Designing a minibinder against a bacterial DUF5655 domain-containing protein

A phenylalanine on a helix marks the site on this target, a bacterial DUF5655 domain-containing protein. An isoleucine and several glutamates share its helix, and basic residues lie nearby.

Target sequence: MKEEKWQEELEHYFQGLRLIEKSQTEAREHFDQFCEFIVEPAVEALEDEFKSHGIKIKYSRQKYSHFHLQINFPGSKVDNFHYLISLPKNSLDLRLILKTSGRKDKKSAVSGEKEGLFLPGIKPEAILKLGKEDIILDIITKLKEFNYTARTSPD

Starting binder, 72 residues: NEDIEIMKALQEDFLIRLERRIDKNQKVTQDKYDSAAFAHRYYLEYLTDDKDFKALLDKVIVKATKYRAEHN

Co-folded model of the target and the binder:
């Protein structure tokens, strides 16, 4: 039996809602896999290398939301560096956000804050194909950028 | 099948790291137990013929289950 045109449009609307929910669920699950199987191993490998230099790493995560890395430097006037990978609320894919920031000492407000796409040259569907080395390189790159800005800023 | 081999390698690395954490008597978060359950489901779905993966998985799951019971 052929349905009326308005019934077909309504069914297409409901199908669209189901696809959105499926995509959002998959994005959250894939982000959790990314954090556990790629980001955390990369951070742990970096921690092993930093140990001999007295540099301390802490990390935490909130399931389906973010991975937060904090790097503390002994004897540095720059107290710490923050590297936060986030899944935007209601995201349909792994178009992730990177936020970086730091402090000049324990009493300072957060400074040097930057926010943008996490690895903007990588397609969302390729995030789970990244290697630990890709994550390590990005952390080091962003750390070098922060340190340069912090050491050369007039304020 | 390239995607399967990539995820298999990631699961193996995770299982090895989880075992080391348990052997060092370090804290194991709920996220780690969830990820071990994921590795088991992944084995059942994609890797049922892989005897080496199964051996690693079984060893680590037994350790994790015991550890959770002792620290829960």
């Amino acid at each position: 039996m052929k349905e009326e045109k308005w019934q077909e449009e309504l069914e297409h609307y409901f199908q669209g809602l189901r696809l959105i929910e499926k995509s959002q669920t998959e994005a959250r699950e894939h982000f959790d896999q990314f954090c556990e199987f790629i980001v955390e191993p990369a951070v742990e490998a970096l921690e092993d290398e930093f140990k001999s230099h007295g540099i301390k790493i802490k990390y935490s995560r909130q399931k389906y939301s973010h991975f937060h890395l904090q790097i503390n430097f002994p004897g540095s006037k720059v107290d710490n560096f923050h590297y936060l990978i986030s899944l935007p609320k209601n995201s349909l894919d792994l178009r992730l956000i990177l936020k970086t920031s730091g402090r000049k000492d324990k009493k300072s407000a957060v400074s040097g804050e930057k926010e943008g796409l996490f690895l903007p040259g990588i397609k969302p569907e390729a995030i789970l194909k990244l290697g630990k080395e890709d994550i390590i390189l990005d952390i080091i790159t962003k750390l070098k950028e922060f340190n340069y800005t912090a050491r050369t800023s007039p304020d | 099948n390239e995607d399967i081999e990539i995820m298999k390698a990631l699961q193996e690395d995770f299982l090895i790291r989880l075992e080391r954490r348990i052997d060092k008597n370090q804290k194991v978060t709920q996220d780690k137990y969830d990820s071990a359950a994921f590795a088991h489901r992944y084995y059942l779905e994609y890797l049922t013929d892989d005897k080496d993966f199964k051996a690693l998985l079984d060893k680590v799951i037994v350790k994790a289950t015991k550890y959770r019971a002792e620290h829960n």

The binder's first helix sets L10, Q11 and F14 against target F37, and its second adds S35 and F38. Salt bridges surround this patch. All structures and binding outcomes here are computational predictions, with nothing measured experimentally. Each round makes one or more replacements in the working design, the best binder so far.

1. If A37→K were adopted, would it be worth keeping? Prediction: No, binding declines. Binder A37, on the second helix, has no steady contact with the target, and the lysine variant cannot be placed reliably. The contacts do not explain the loss.

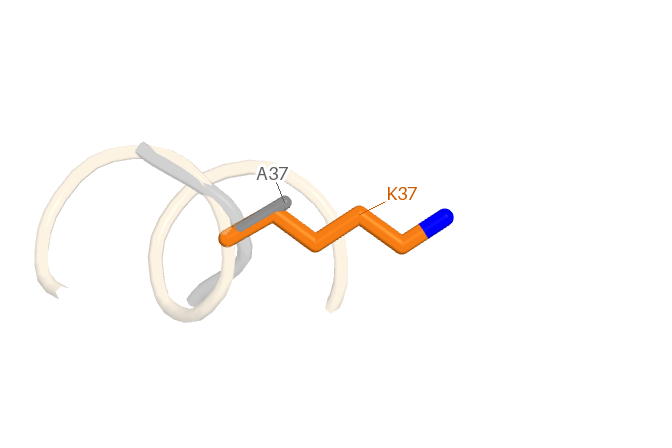
A37→K, with the old side chain gray and the new one orange; target residues, blue in other close-ups, are too distant to be drawn. Here and below, any dashes link polar atoms that lie close in one sampled model; the text counts only contacts that most of the models share.

2. Do L10→K and Q11→L strengthen, weaken or preserve binding? Prediction: They strengthen it greatly. On the first helix, L10 packed against target F37 and I38; K10 keeps the I38 contact and hydrogen-bonds to the backbone of target L130. L11 rests on target F37, as Q11 did. Lysine's polar tip and leucine's greasier surface may both help, and the pair enters the working design.

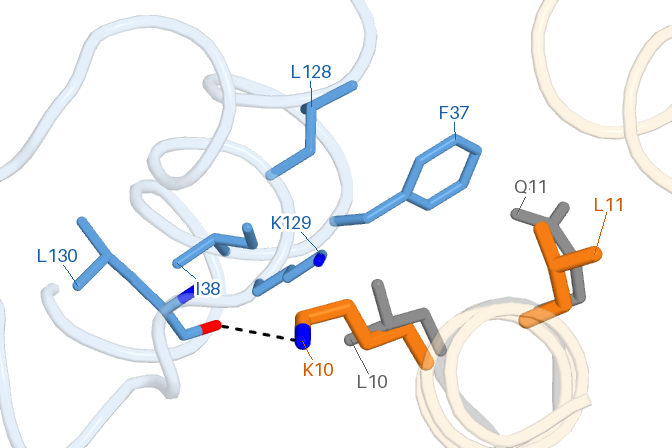
L10→K and Q11→L, with target F37, I38, L128, K129 and L130.

3. Would switching to the R17→E variant improve the binder? Prediction: No, it is a large setback. R17, on the first helix, lies against target P41 and forms a salt bridge with target E44. Glutamate gives up both and puts a negative charge beside E44, which probably repels it.

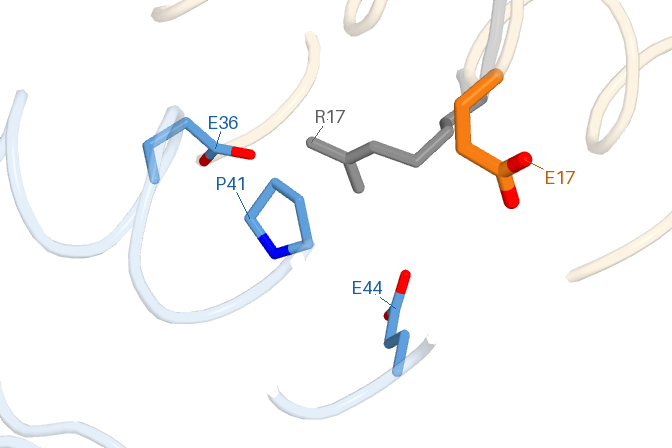
R17→E, with target E36, P41 and E44.

4. Would F14→K be worth keeping? Prediction: No, binding declines sharply. The ring of F14, on the first helix, packs against target E36 and F37. With lysine, no dependable bound arrangement emerges, suggesting that a flexible, charged chain cannot stand in for the flat nonpolar ring.

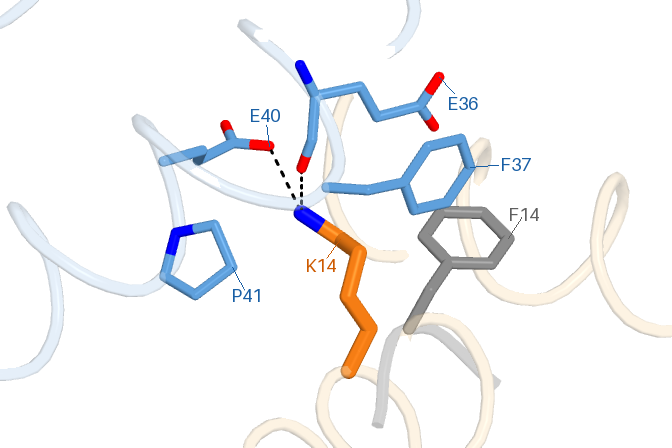
F14→K, with target E36, F37, E40 and P41.

5. What is the best estimate for binding with D13→S and R21→A? Prediction: It weakens. On the first helix, D13 only grazes target P41, while R21 forms a salt bridge with target E44 in the working design. Neither new residue holds a contact. Losing that bridge is a plausible cause, although binder D31 gains one to target R61 and neither replacement is tested alone.

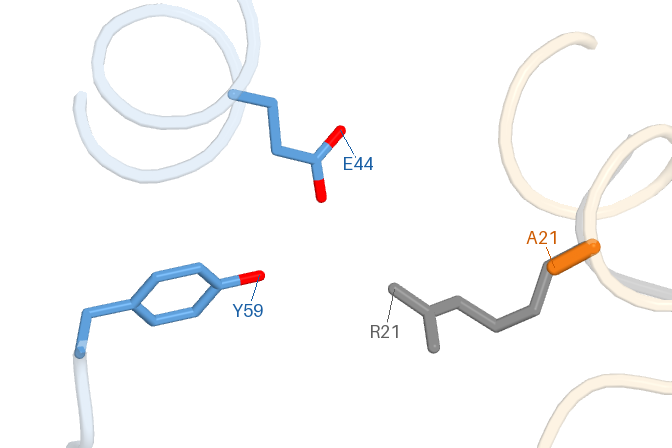
R21→A, with target E44 and Y59.

6. Would a variant with F14→K and F38→Q improve on the working design? Prediction: No, it falls far behind. F14 covers target E36 and F37, while F38, on the second helix, covers target Q33 and F37. Without these rings, the binder's placement is uncertain. F14→K is already very costly alone, so the glutamine's share is unknown.

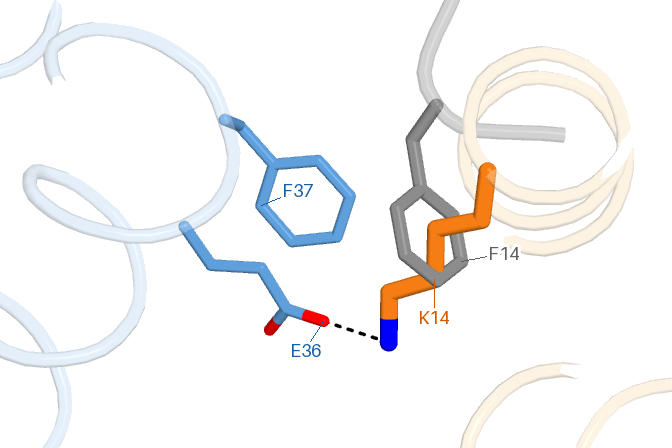
F14→K, with target E36 and F37.

7. Are R17→K and D31→K worth adopting? Prediction: No, binding drops steeply. R17 meets target P41 and E44, and second-helix D31 brushes target E36, R61 and K63. The variant has no reliable placement. Lysine may bridge less well than arginine at 17, or be repelled by the target's basic residues at 31.

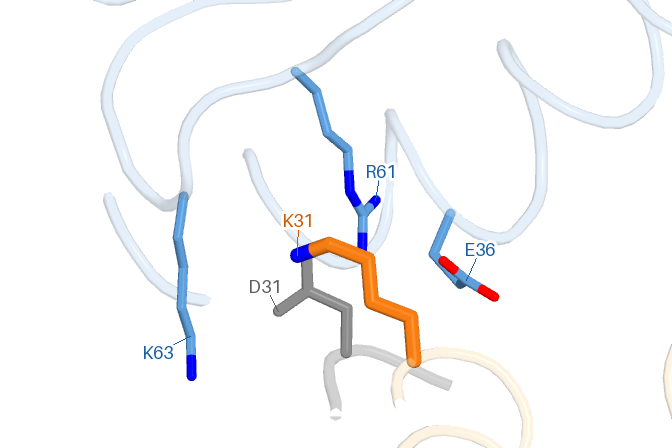
D31→K, with target E36, R61 and K63.

8. Do F14→H and F38→H strengthen, weaken or preserve binding? Prediction: They weaken it greatly. Both phenylalanines press on target F37, and with histidines no convincing complex forms in the model. Histidine is aromatic but smaller and more polar, so this patch appears to need more than just a pair of rings.

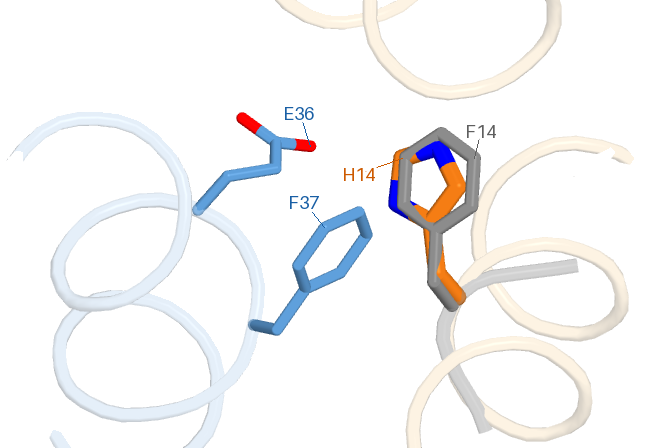
F14→H, with target E36 and F37.

9. Would moving to I6→M and K32→Q give a better binder? Prediction: No, a much worse one. First-helix I6 hardly reaches target L128. Second-helix K32 packs against target E36 and forms salt bridges with E36 and E40, despite lying near target R61. The variant's position is unresolved; losing lysine's charge could be responsible, though methionine may contribute.

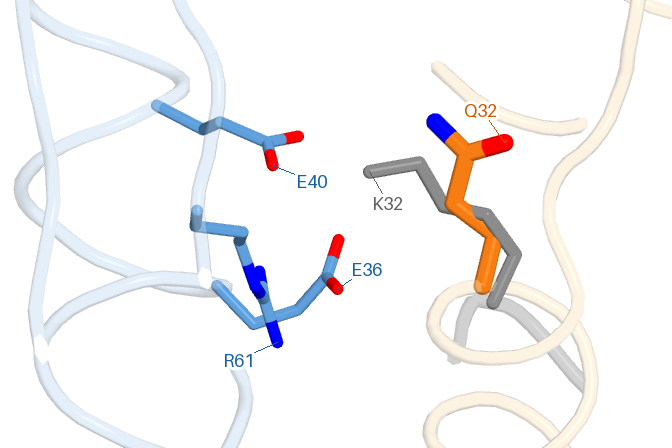
K32→Q, with target E36, E40 and R61.

10. If K10→R and L11→A were adopted, would they be worth keeping? Prediction: No, binding declines markedly. R10 packs against target F37 and I38 and hydrogen-bonds to the backbone of target L128 as well as L130. However, A11 and binder S35 no longer pack against target F37, and binder D3 loses its salt bridge to target K129. These losses seem to outweigh the added contacts.

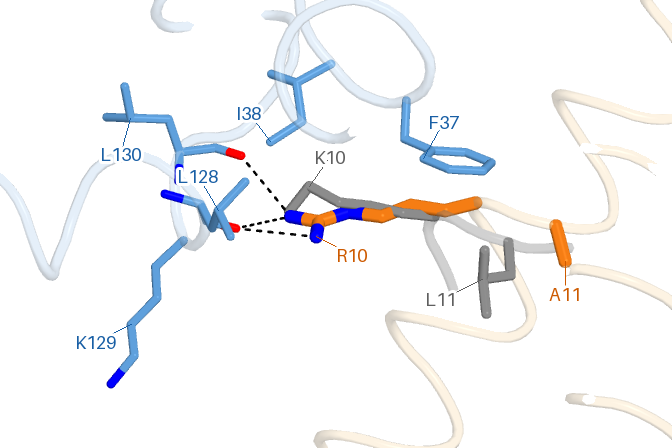
K10→R and L11→A, with target F37, I38, L128, K129 and L130.

11. How is K10→I expected to affect binding? Prediction: It weakens it severely, leaving no trustworthy bound structure. K10 lays its carbon chain on target I38 and reaches the backbone of target L130. Isoleucine is shorter, branched and has no side-chain hydrogen-bond donor, so reach and a polar tip probably matter here.

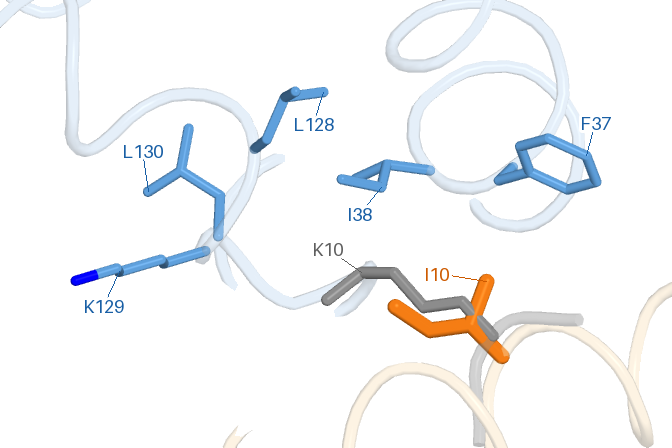
K10→I, with target F37, I38, L128, K129 and L130.

12. Would K10→I together with L11→Y improve the working design? Prediction: No, it is a major setback. Isoleucine cannot make the K10 bond to target L130, and tyrosine adds bulk where L11 meets target F37. The binding arrangement is again uncertain, so tyrosine does not appear to rescue the isoleucine.

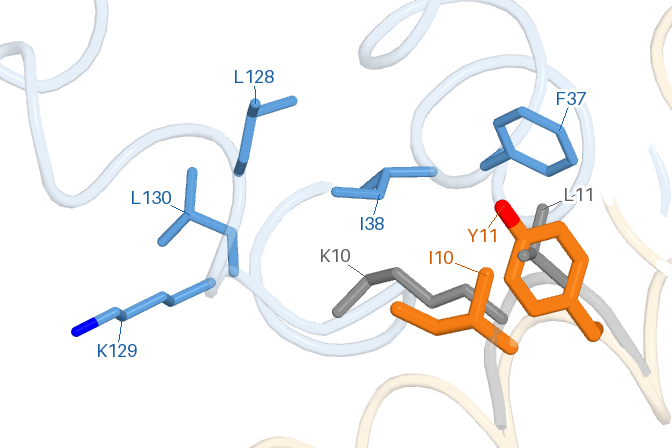
K10→I and L11→Y, with target F37, I38, L128, K129 and L130.

13. Is K32→R worth adopting? Prediction: No, binding falls sharply. Arginine keeps the salt bridge to target E40 and adds a hydrogen bond to target Y59, while binder D31 gains a bridge to target R61. Lysine's packing and salt bridge with target E36 disappear, suggesting that where the charge sits matters as well as its sign.

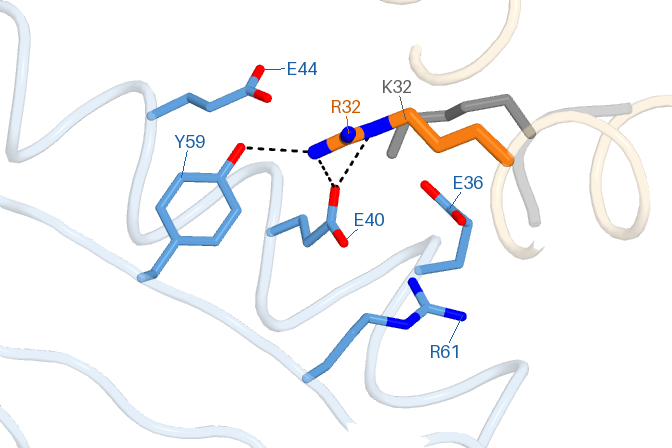
K32→R, with target E36, E40, E44, Y59 and R61.

14. Do F14→W and R21→M strengthen, weaken or preserve binding? Prediction: They weaken it. W14 retains the packing against target E36 and F37 and hydrogen-bonds to E36, but binder S35 loses its own bond to that glutamate. M21 gives up the salt bridge to target E44. Either the larger ring or the missing charge could account for the decline.

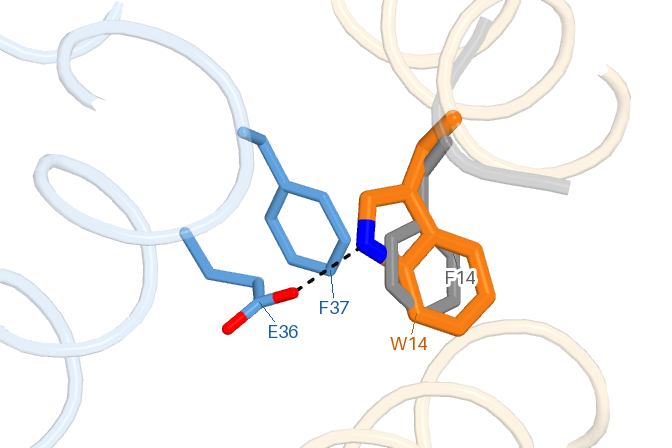
F14→W, with target E36 and F37.

15. Would swapping in D13→M and F14→Y improve the binder? Prediction: No, it fares far worse. M13 skims target P41, as D13 did, and also target K132. Y14 packs against target E36 and F37 like phenylalanine. Its hydroxyl may be awkward to bury, but the contacts offer no clear explanation.

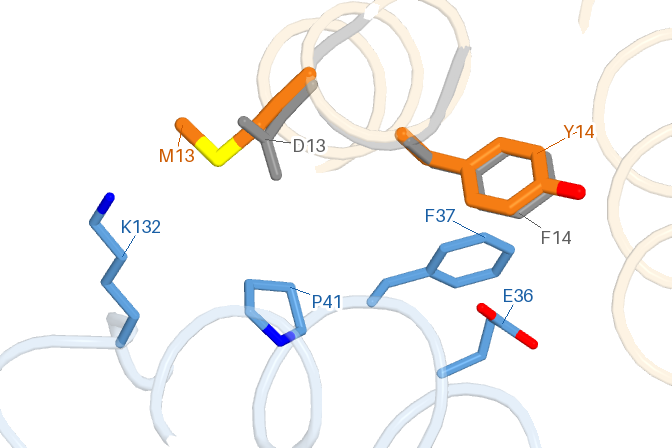
F14→Y and D13→M, with target E36, F37, P41 and K132.

16. Would F14→Y and F38→M be worth keeping? Prediction: No, binding declines greatly. Y14 still meets target E36 and F37, while M38 keeps target F37 but loses Q33. Target E36 also loses its packing with binder K32 and its hydrogen bond with binder S35. Together, the replacements may unsettle the fit of the second helix.

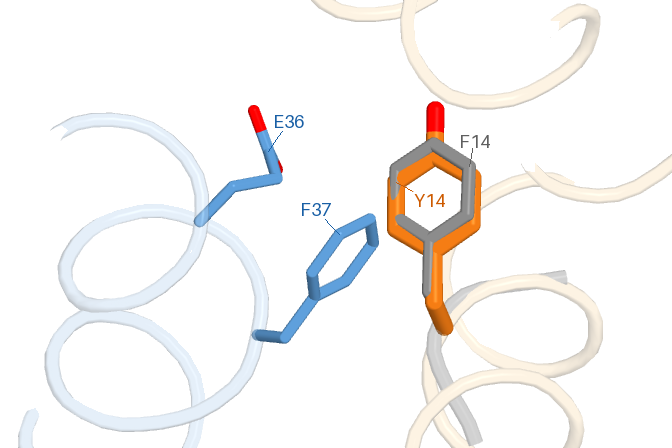
F14→Y, with target E36 and F37.

17. What is the best estimate for binding with K32→S and S35→E? Prediction: It is much weaker, and the binder cannot be positioned with confidence. K32 pairs with target E36 and E40, while S35 hydrogen-bonds to E36 and fits against it and target F37. Removing a positive charge and adding a negative one probably suits this acidic stretch poorly.

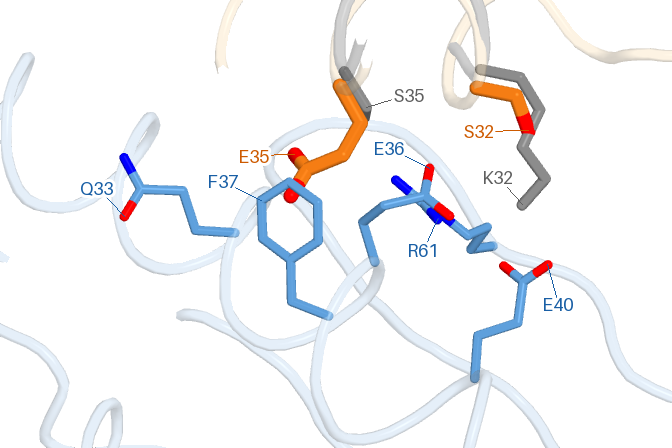
K32→S and S35→E, laid onto the earlier design's pose, with target Q33, E36, F37, E40 and R61.

18. Would switching to the D31→F variant improve the binder? Prediction: Yes, it is an improvement. D31 makes only glancing contact with target E36, R61 and K63, whereas F31 packs against R61 and K63. Arginine and lysine have long carbon stems, which likely give the ring a surface to rest on. F31 joins the working design.

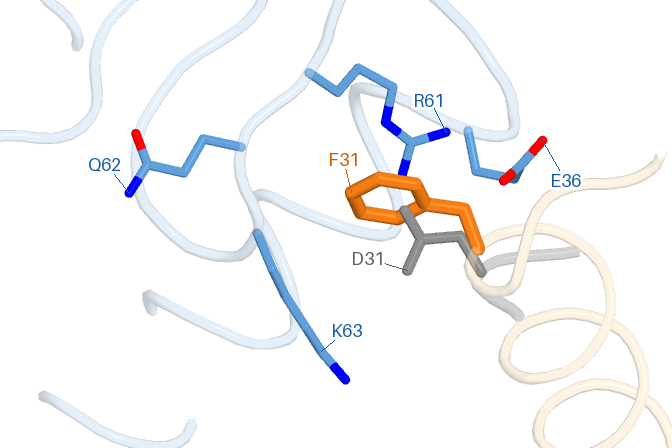
D31→F, with target E36, R61, Q62 and K63.

19. If K10→L and D34→P were adopted, would they be worth keeping? Prediction: No, binding declines steeply. K10 now lies against target F37 and I38 while bonding to the L130 backbone, and D34 forms a salt bridge with target K63. The variant yields no reliable complex. Neither new side chain can make those polar contacts, and proline may also distort the second helix.

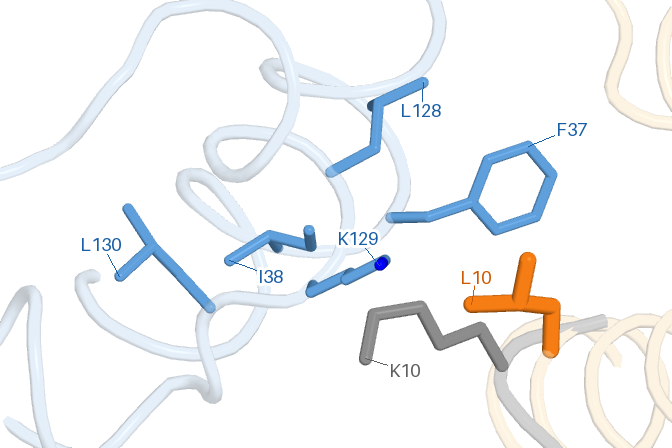
K10→L, with target F37, I38, L128, K129 and L130.

The best design overall comes from round 18 and carries L10→K, Q11→L and D31→F. It is predicted to bind far better than the start, and its interface is modelled with confidence.

Final sequence: NEDIEIMKAKLEDFLIRLERRIDKNQKVTQFKYDSAAFAHRYYLEYLTDDKDFKALLDKVIVKATKYRAEHN

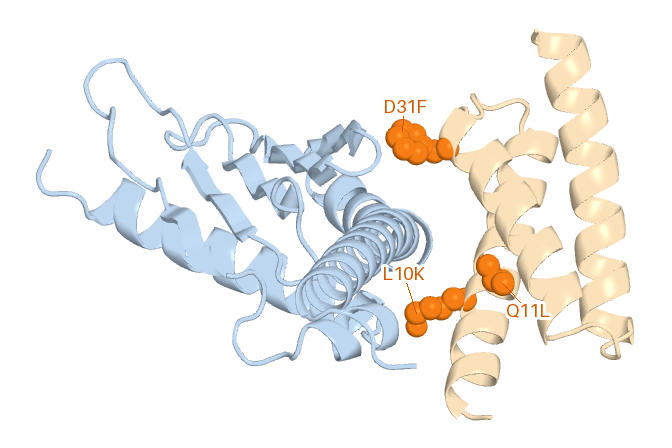
The whole final complex, target pale blue and binder pale orange, with side chains that differ from the start as orange spheres.

The predictions favor nonpolar cover around target F37: phenylalanines at binder positions 14 and 38, and leucine at 11, although only 14 is tested alone. At binder position 10 they favor lysine, which can lie along target I38 and reach the backbone of target L130. At 31 they favor phenylalanine, resting against target R61 and K63.

Around this core, the favored design matches charges: binder D3 with target K129, binder R17 and R21 with target E44, binder K32 with target E36 and E40, and binder D34 with target K63. It also keeps a small serine at 35, hydrogen-bonded to target E36.

The predictions argue against acidic side chains facing the target's glutamates, charged or more polar substitutes for the core phenylalanines, and isoleucine at 10. Even similar side chains call for caution: arginine at 32 keeps the charge, yet loses its hold on target E36 and is predicted to bind far worse.